# Mutating a minibinder against a Nevskia PaaI family thioesterase

The target, a PaaI family thioesterase from Nevskia sp.: MSEAKPFTLEELQQRFITQIPFNEFLGLRVVGASPGRLVAELPFSAGLVGDADTNAMAEGPITTAIDAVCGSVALTIWHHFRRTATLDLRLDFLRAPGAGLGVTIEADSISLNEHLSIVRGVAHDGDPARPIAIATASFATFPPRATGPDSTPGVAS

The starting minibinder: MSLLEKLEELYDKVPDSKTRAKSVLKFFINELKEDPDYEEEVKKALEAIEDKLEENFGIFIFN

Folding the sequences together gives this model.
């Protein structure tokens, strides 16, 4: 009976907005979640284009979105909110996104404990078998604050 | 020296151009400021990522 419910897509979306205002600026939108997996869309916007001649989204916004989505994948496993900080992000760009297309970010947890989250990310513009970018990232985590009436040392396993 | 004081000293020494390193230090500084009773948990977290702090940022907390 002590199992917390996974966050809904709407709750995950609110956590993106509340935690990282730049995600709201980018228009990042959570579109899928399951334990250890988070999928978000970065919609196309002319303001995100890197080269007007190609009408392709710039690498900068895509990098920021991958970082944000990967950093948030732990919310699909944890039954409470935890903050994270990016320790490293290794990102390989494989091709440009198609002209005028938004980008989908798919993140999968590789490993998660109380102090470290390791995540794999993929960016694509409609076909995950044809990625725009692939990433491996790690994030510092730590236990939720011991505040309020449920804060009892030694209760955990 | 307290862990908060040590982290703040390290933060001041890191050049502003090393934005990721400053961000990681600020993350832990802010957690200690919000709840000073969390110091042992923050120490455990820093110990768990010590190799990444040293390798990625040249940050040495526990020596």
């Amino acid at each position: 009976m002590s199992e917390a419910k996974p966050f809904t897509l709407e709750e995950l979306q609110q956590r993106f907005i509340t935690q990282i205002p730049f995600n709201e600026f980018l228009g990042l939108r959570v579109v899928g979640a399951s334990p250890g997996r988070l999928v978000a869309e970065l919609p196309f916007s002319a303001g995100l284009v890197g080269d007007a001649d190609t009408n392709a989204m710039a690498e900068g916004p895509i990098t920021t979105a991958i970082d944000a989505v990967c950093g948030s994948v732990a919310l699909t496993i944890w039954h409470h909110f935890r903050r994270t900080a990016t320790l490293d992000l290794r990102l390989d760009f494989l091709r440009a996104p198609g002209a005028g297309l938004g980008v989908t970010i798919e993140a999968d947890s590789i490993s998660l404990n109380e102090h470290l989250s390791i995540v794999r990310g993929v960016a694509h513009d409609g076909d995950p078998a044809r990625p725009i970018a692939i990433a491996t990232a790690s994030f510092a985590t730590f236990p939720p604050r011991a505040t309020g009436p449920d804060s009892t040392p030694g209760v955990a396993s | 020296m307290s862990l908060l004081e040590k982290l703040e000293e390290l933060y001041d020494k890191v050049p502003d151009s090393k934005t990721r390193a400053k961000s990681v230090l600020k993350f832990f500084i802010n957690e200690l400021k919000e709840d000073p009773d969390y110091e042992e948990e923050v120490k455990k977290a820093l110990e768990a990522i010590e190799d990444k702090l040293e390798e990625n940022f040249g940050i040495f907390i526990f020596n």

The site lay along the target's strands, where Leu87, Ala140 and Phe142 offered hydrophobic surface beside charged Arg83 and Asp88, with His115 and Arg145 in nearby loops. The binder covered it with helices 2 and 3. It had 63 residues, so every higher number below belongs to the target. All structures and effects on binding were predicted from computer models, not measured.

## Design 1: Glu31Val

The predicted verdict on Glu31Val was improved binding. On helix 2, Glu31 had formed salt bridges with the target's Arg83 and Arg145 while resting against Phe142. Valine kept only the Phe142 contact, and binder Tyr38 lost its hydrogen bond to the Pro143 backbone. A compact hydrophobic group may have suited the neighbouring ring better than a carboxylate. This became the best design so far.

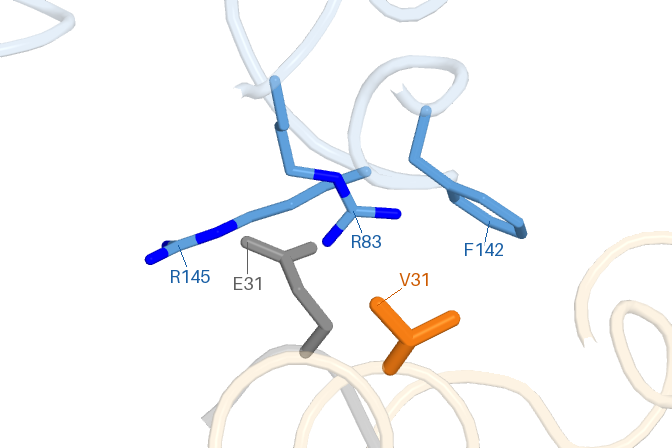
Glu31Val, with the old side chain gray, the new one orange, and target Arg83, Phe142 and Arg145 blue. Each close-up shows one of several predicted models, with close polar atoms joined by dashes; only those that persist from model to model count as bonds in the text.

## Design 2: Asn56Phe

The binder was altered by Asn56Phe, and its modelled grip loosened. On helix 3, Asn56 had hydrogen-bonded to the target's Leu87 backbone and Asp88. Phenylalanine merely lay against both, and binder Lys52 lost its Asp88 salt bridge and Ser138 contact. Packing apparently could not replace these polar interactions, and Asn56 stayed.

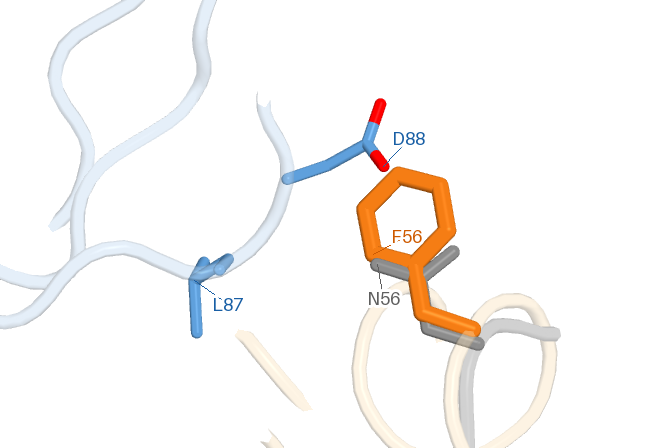
Asn56Phe beside target Leu87 and Asp88.

## Design 3: Phe28Gln/Glu34Asp/Tyr38Phe

Predicted binding with Phe28Gln/Glu34Asp/Tyr38Phe worsened sharply. Phe28 had covered the target's Ala140 and Phe142, Glu34 had paired with Arg83 and Arg145, and loop residue Tyr38 had touched Phe142 and hydrogen-bonded to the Pro144 backbone. The variant could not be placed reliably. The lost ring, shorter acid or missing hydroxyl could each have contributed.

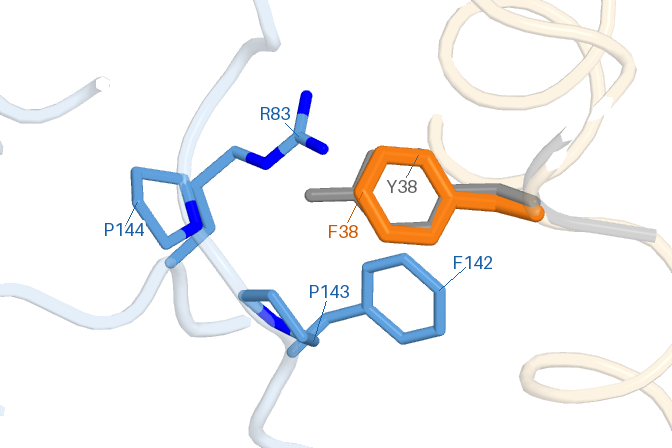
Tyr38Phe laid onto the earlier design's pose, with target Arg83, Phe142, Pro143 and Pro144.

## Design 4: Phe28Glu/Ala48Trp/Lys52Gly

Carrying Phe28Glu/Ala48Trp/Lys52Gly, the binder fell far below the best design so far in predicted binding. No dependable pose emerged. The mutations put charge where a ring had met the target's Ala140 and Phe142, added bulk where alanine had met His115, and removed the partner of Asp88. Their effects could not be separated.

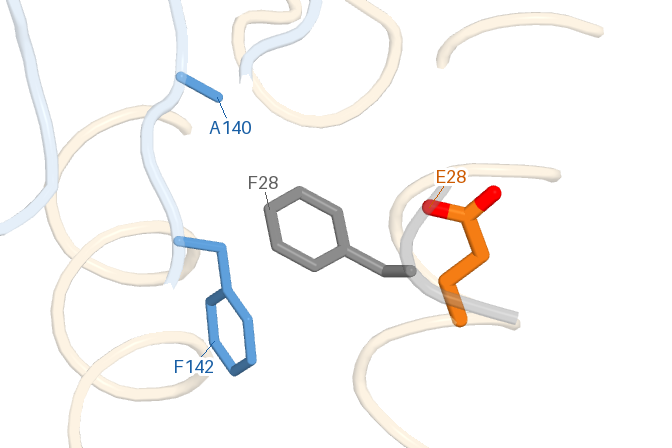
Phe28Glu laid onto the earlier design's pose, with target Ala140 and Phe142.

## Design 5: Asn30Asp

Asn30Asp was expected to leave the binder less able to bind. Neither side chain at this helix 2 position touched the target consistently. Binder Phe28 lost contact with Phe142, but the contacts did not show why. The mutation was set aside.

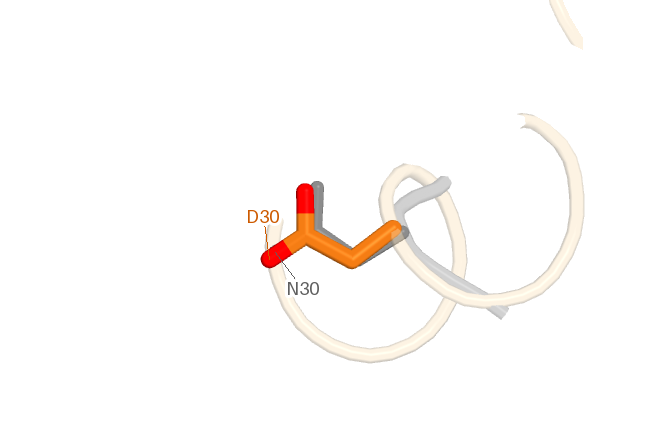
Asn30Asp, with no target residue near enough to draw.

## Design 6: Glu34Gln/Ala48Val/Phe57Tyr

The computed verdict on Glu34Gln/Ala48Val/Phe57Tyr was greatly reduced binding. Gln34 exchanged salt bridges to the target's Arg83 and Arg145 for a hydrogen bond to Arg83. Val48 reached Leu116 as well as His115. Where Phe57 had leaned on Leu87, Tyr57 hydrogen-bonded to its backbone, and binder Asn56 lost its own bond there. New salt bridges, from binder Arg20 to target Asp67 and binder Asp35 to Arg83, apparently did not compensate.

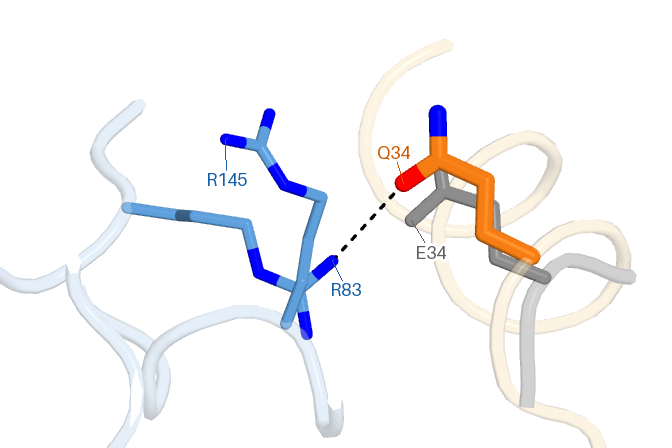
Glu34Gln beside target Arg83 and Arg145.

## Design 7: Phe28Ile/Ala45Asp/Ala48Ile

Phe28Ile/Ala45Asp/Ala48Ile loosened the predicted grip severely, leaving the pose uncertain. Both helix 3 alanines had sat against the target's His115, and Ala45, like Phe28, had touched Phe142. Charge or bulk may have fitted poorly at such close quarters, though losing the Phe28 ring was also a plausible cause.

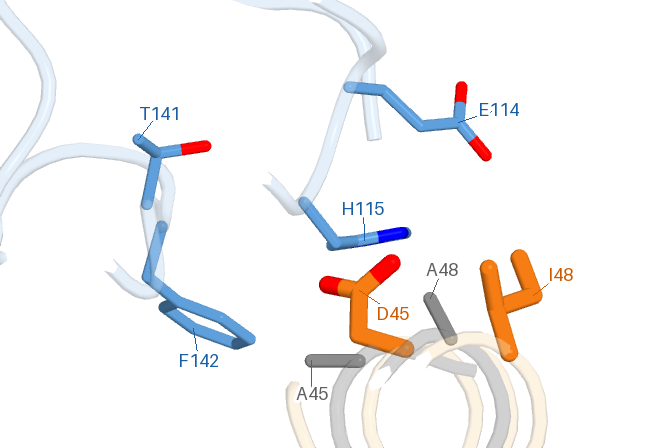
Ala45Asp/Ala48Ile laid onto the earlier design's pose, with target Glu114, His115, Thr141 and Phe142.

## Design 8: Val31Trp

Modelled binding with Val31Trp worsened greatly. Valine had nestled against the target's Phe142, whereas the tryptophan variant found no convincing placement. Taken with the original glutamate, this suggested that position 31 needed modest size as well as hydrophobicity.

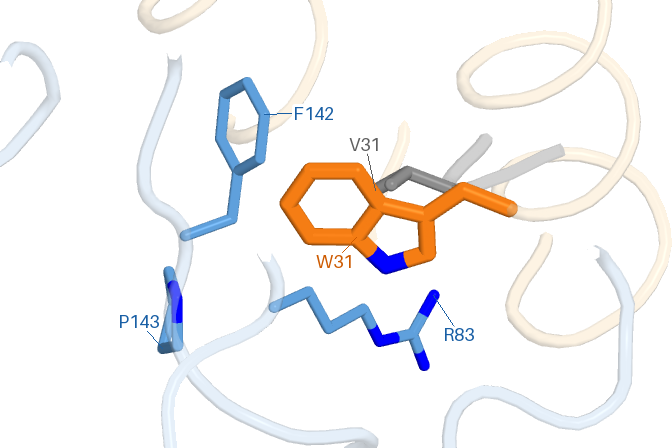
Val31Trp with target Arg83, Phe142 and Pro143.

## Design 9: Asp35Ser

With Asp35Ser, the binder trailed the best design so far by a wide margin in predicted binding. This loop aspartate had only grazed the target's Ala146, and serine made no lasting contact. Binder Phe28 again lost Phe142, but the contacts hardly explained so large a drop.

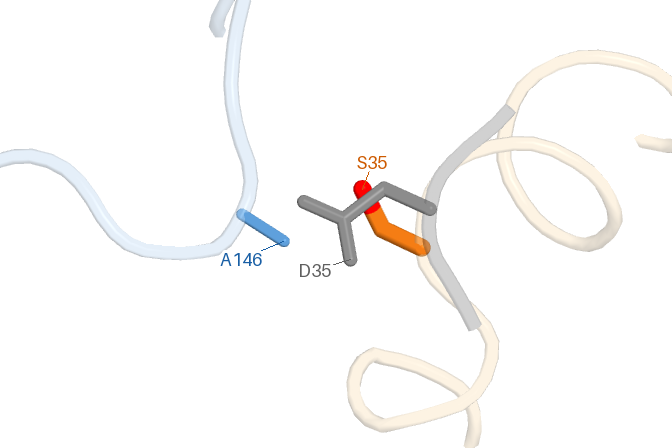
Asp35Ser with target Ala146.

## Design 10: Lys52Tyr

Lys52Tyr was predicted to leave the binder far less able to bind. From helix 3, lysine had stretched across the target's Leu87, Leu116 and Ser138, hydrogen-bonding to Ser138 and forming a salt bridge with Asp88. The variant had no trustworthy pose. A rigid, neutral ring probably could not replace a flexible chain with a charged tip.

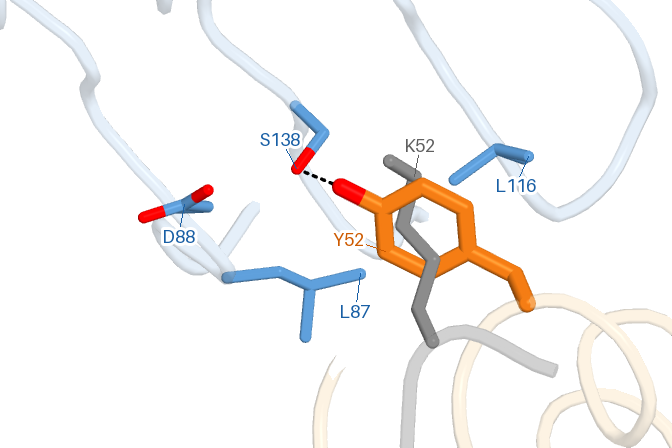
Lys52Tyr with target Leu87, Asp88, Leu116 and Ser138.

## Design 11: Glu41Thr

For Glu41Thr, the predicted verdict was much weaker binding. Although Glu41 on helix 3 had sat near the like charge of the target's Glu114, it had also hydrogen-bonded to His115 and touched Phe142 and Pro143. Threonine may have lacked the reach, but its placement was too uncertain to tell. The best design so far still carried only Glu31Val.

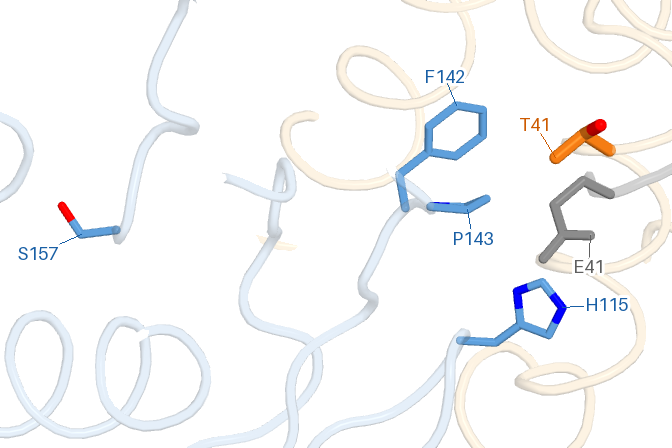
Glu41Thr with target His115, Phe142, Pro143 and Ser157.

## Design 12: Phe27Met/Asn30Asp/Tyr38Met

The binder was altered by Phe27Met/Asn30Asp/Tyr38Met, and its computed grip tightened. On helix 2, Met27 kept the ring's contacts with the target's Arg83, Thr84 and Ala85 but reached Ala140 instead of Phe142. Asp30 brushed Arg83, and Met38 stayed against Phe142 without the hydrogen bond to Pro144. Binder Phe28 lost Ala140, and Glu41 lost its bond to His115.

Since Asn30Asp alone had been unfavorable, one or both flexible methionines may have improved the fit, though neither was tested separately. All three mutations joined Glu31Val in the best design so far.

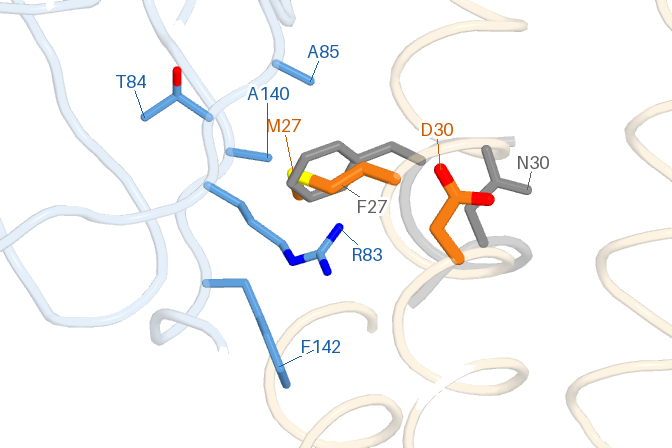
Phe27Met/Asn30Asp with target Arg83, Thr84, Ala85, Ala140 and Phe142.

## Design 13: Arg20Gly

Predicted binding with Arg20Gly worsened. Arginine had rested on the target's Thr86, and glycine left that contact empty. Glycine may also have made helix 2 less stable.

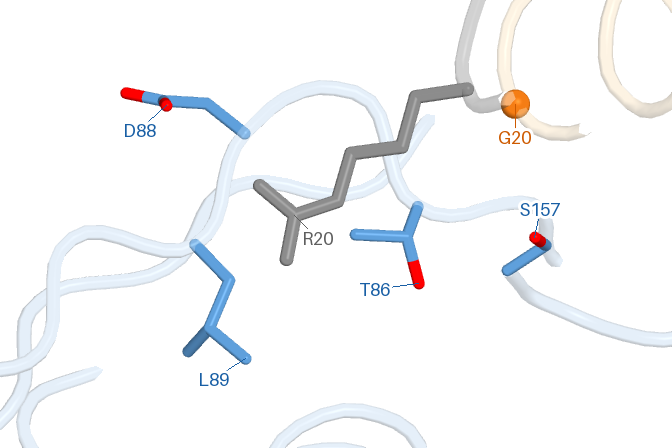
Arg20Gly with target Thr86, Asp88, Leu89 and Ser157.

## Design 14: Phe28Met

The binder carrying Phe28Met underperformed the best design so far in modelled binding. Phenylalanine had pressed against the target's Phe142, which methionine only skimmed. The broad ring probably filled this space better.

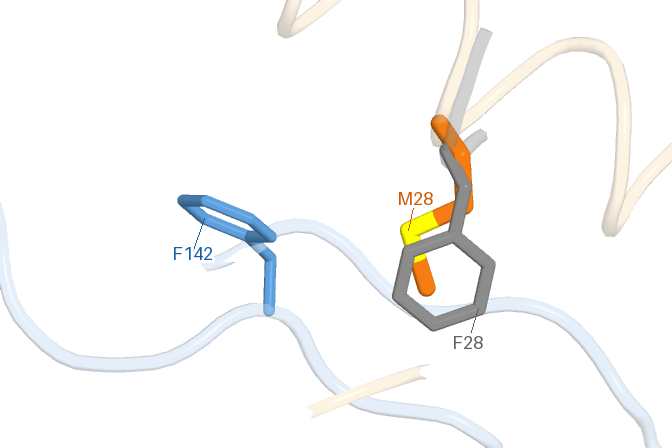
Phe28Met beside target Phe142.

## Design 15: Asn56Asp

Asn56Asp was expected to make the binder much less able to bind. The hydrogen bonds to the target's Leu87 backbone and Asp88 disappeared, and a negative charge now faced Asp88. Because aspartate has nearly the shape of asparagine, the likely causes were the missing amide donor and repulsion.

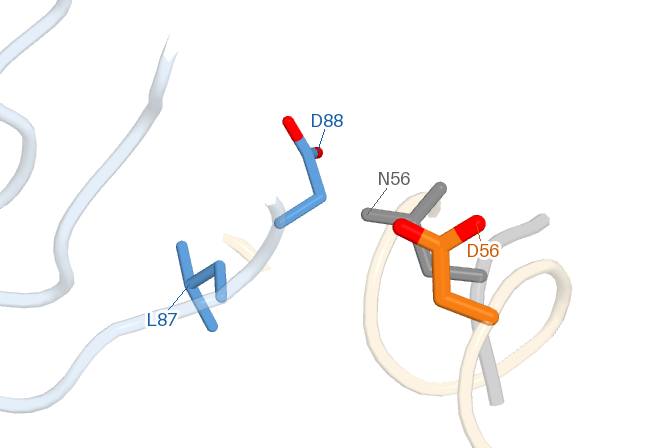
Asn56Asp beside target Leu87 and Asp88.

## Design 16: Phe28Tyr/Val42Ile/Lys52Leu

The computed verdict on Phe28Tyr/Val42Ile/Lys52Leu was reduced binding. Tyr28 and, on helix 3, Ile42 both preserved contact with the target's Phe142. Leu52 still covered Leu87 and Leu116 but gave up Ser138 and the Asp88 salt bridge. Binder Ile49 gained Leu116, while Asn56 lost its hydrogen bonds and simply touched Asp88. The polar losses were a plausible cause, though no mutation was isolated.

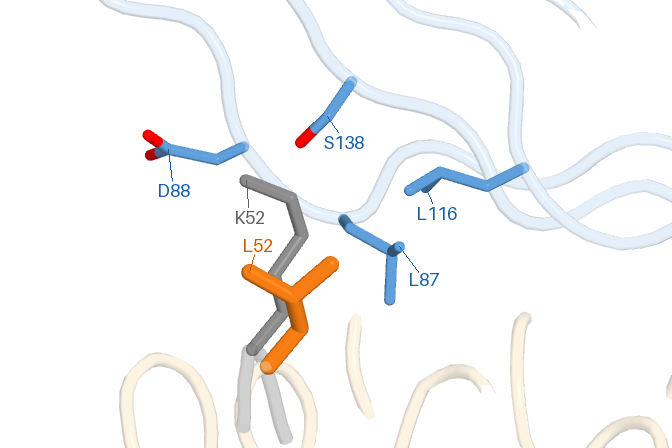
Lys52Leu with target Leu87, Asp88, Leu116 and Ser138.

## Design 17: Lys52Thr

Lys52Thr greatly loosened the predicted grip. Threonine retained only the target's Leu87, losing Leu116, Ser138 and the salt bridge to Asp88. Both length and charge seemed to matter, and Lys52 stayed.

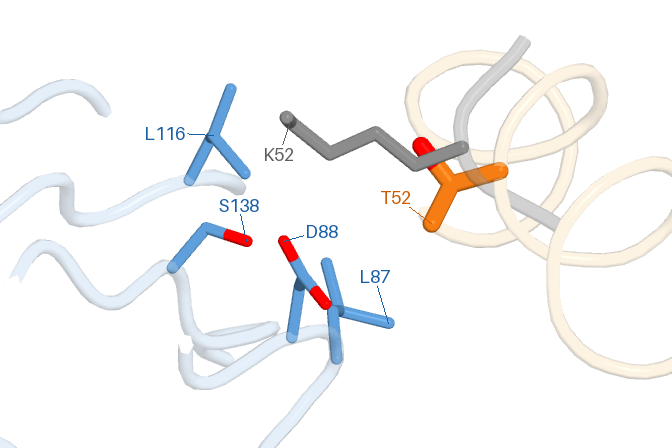
Lys52Thr with target Leu87, Asp88, Leu116 and Ser138.

## The final design and what the target wants

Design 12, carrying Phe27Met/Asn30Asp/Glu31Val/Tyr38Met, was the best overall. It was predicted to bind far better than the start, with moderate confidence in its modelled interface.

Its sequence: MSLLEKLEELYDKVPDSKTRAKSVLKMFIDVLKEDPDMEEEVKKALEAIEDKLEENFGIFIFN

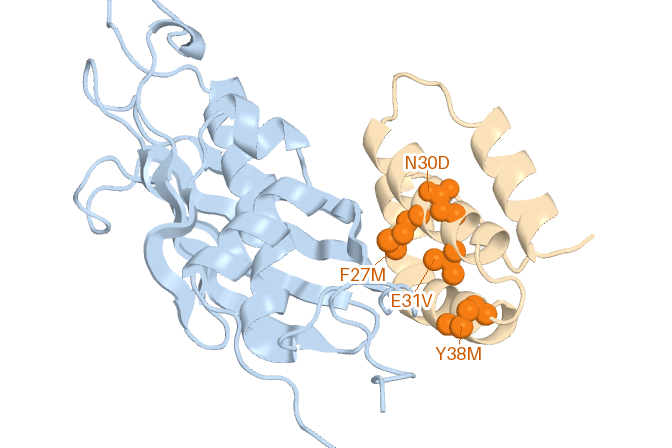
The whole final complex, with the target pale blue, the binder pale orange and the side chains that differ from the start as orange spheres.

The predictions favored a largely hydrophobic collar around the target's Phe142, built from binder Phe28, Val31, Met38, Val42 and Ala45, with Met27 alongside on Arg83 to Ala85 and Ala140. Position 28 did best as phenylalanine, and position 31 as a compact hydrophobic residue. Support for the methionines, for small residues at 45 and 48 against His115, and for Glu34 opposite Arg83 came only from combined mutations.

At the target's Leu87 and Asp88, the predictions favored specific polar partners: a long, positive Lys52 and the amide of Asn56, flanked by hydrophobic Ile49 and Phe57. They also favored keeping binder Arg20, Asp35 and Glu41. The changes to avoid were a bulky ring at 31, a neutral residue at 52, and a ring or, above all, an acid at 56.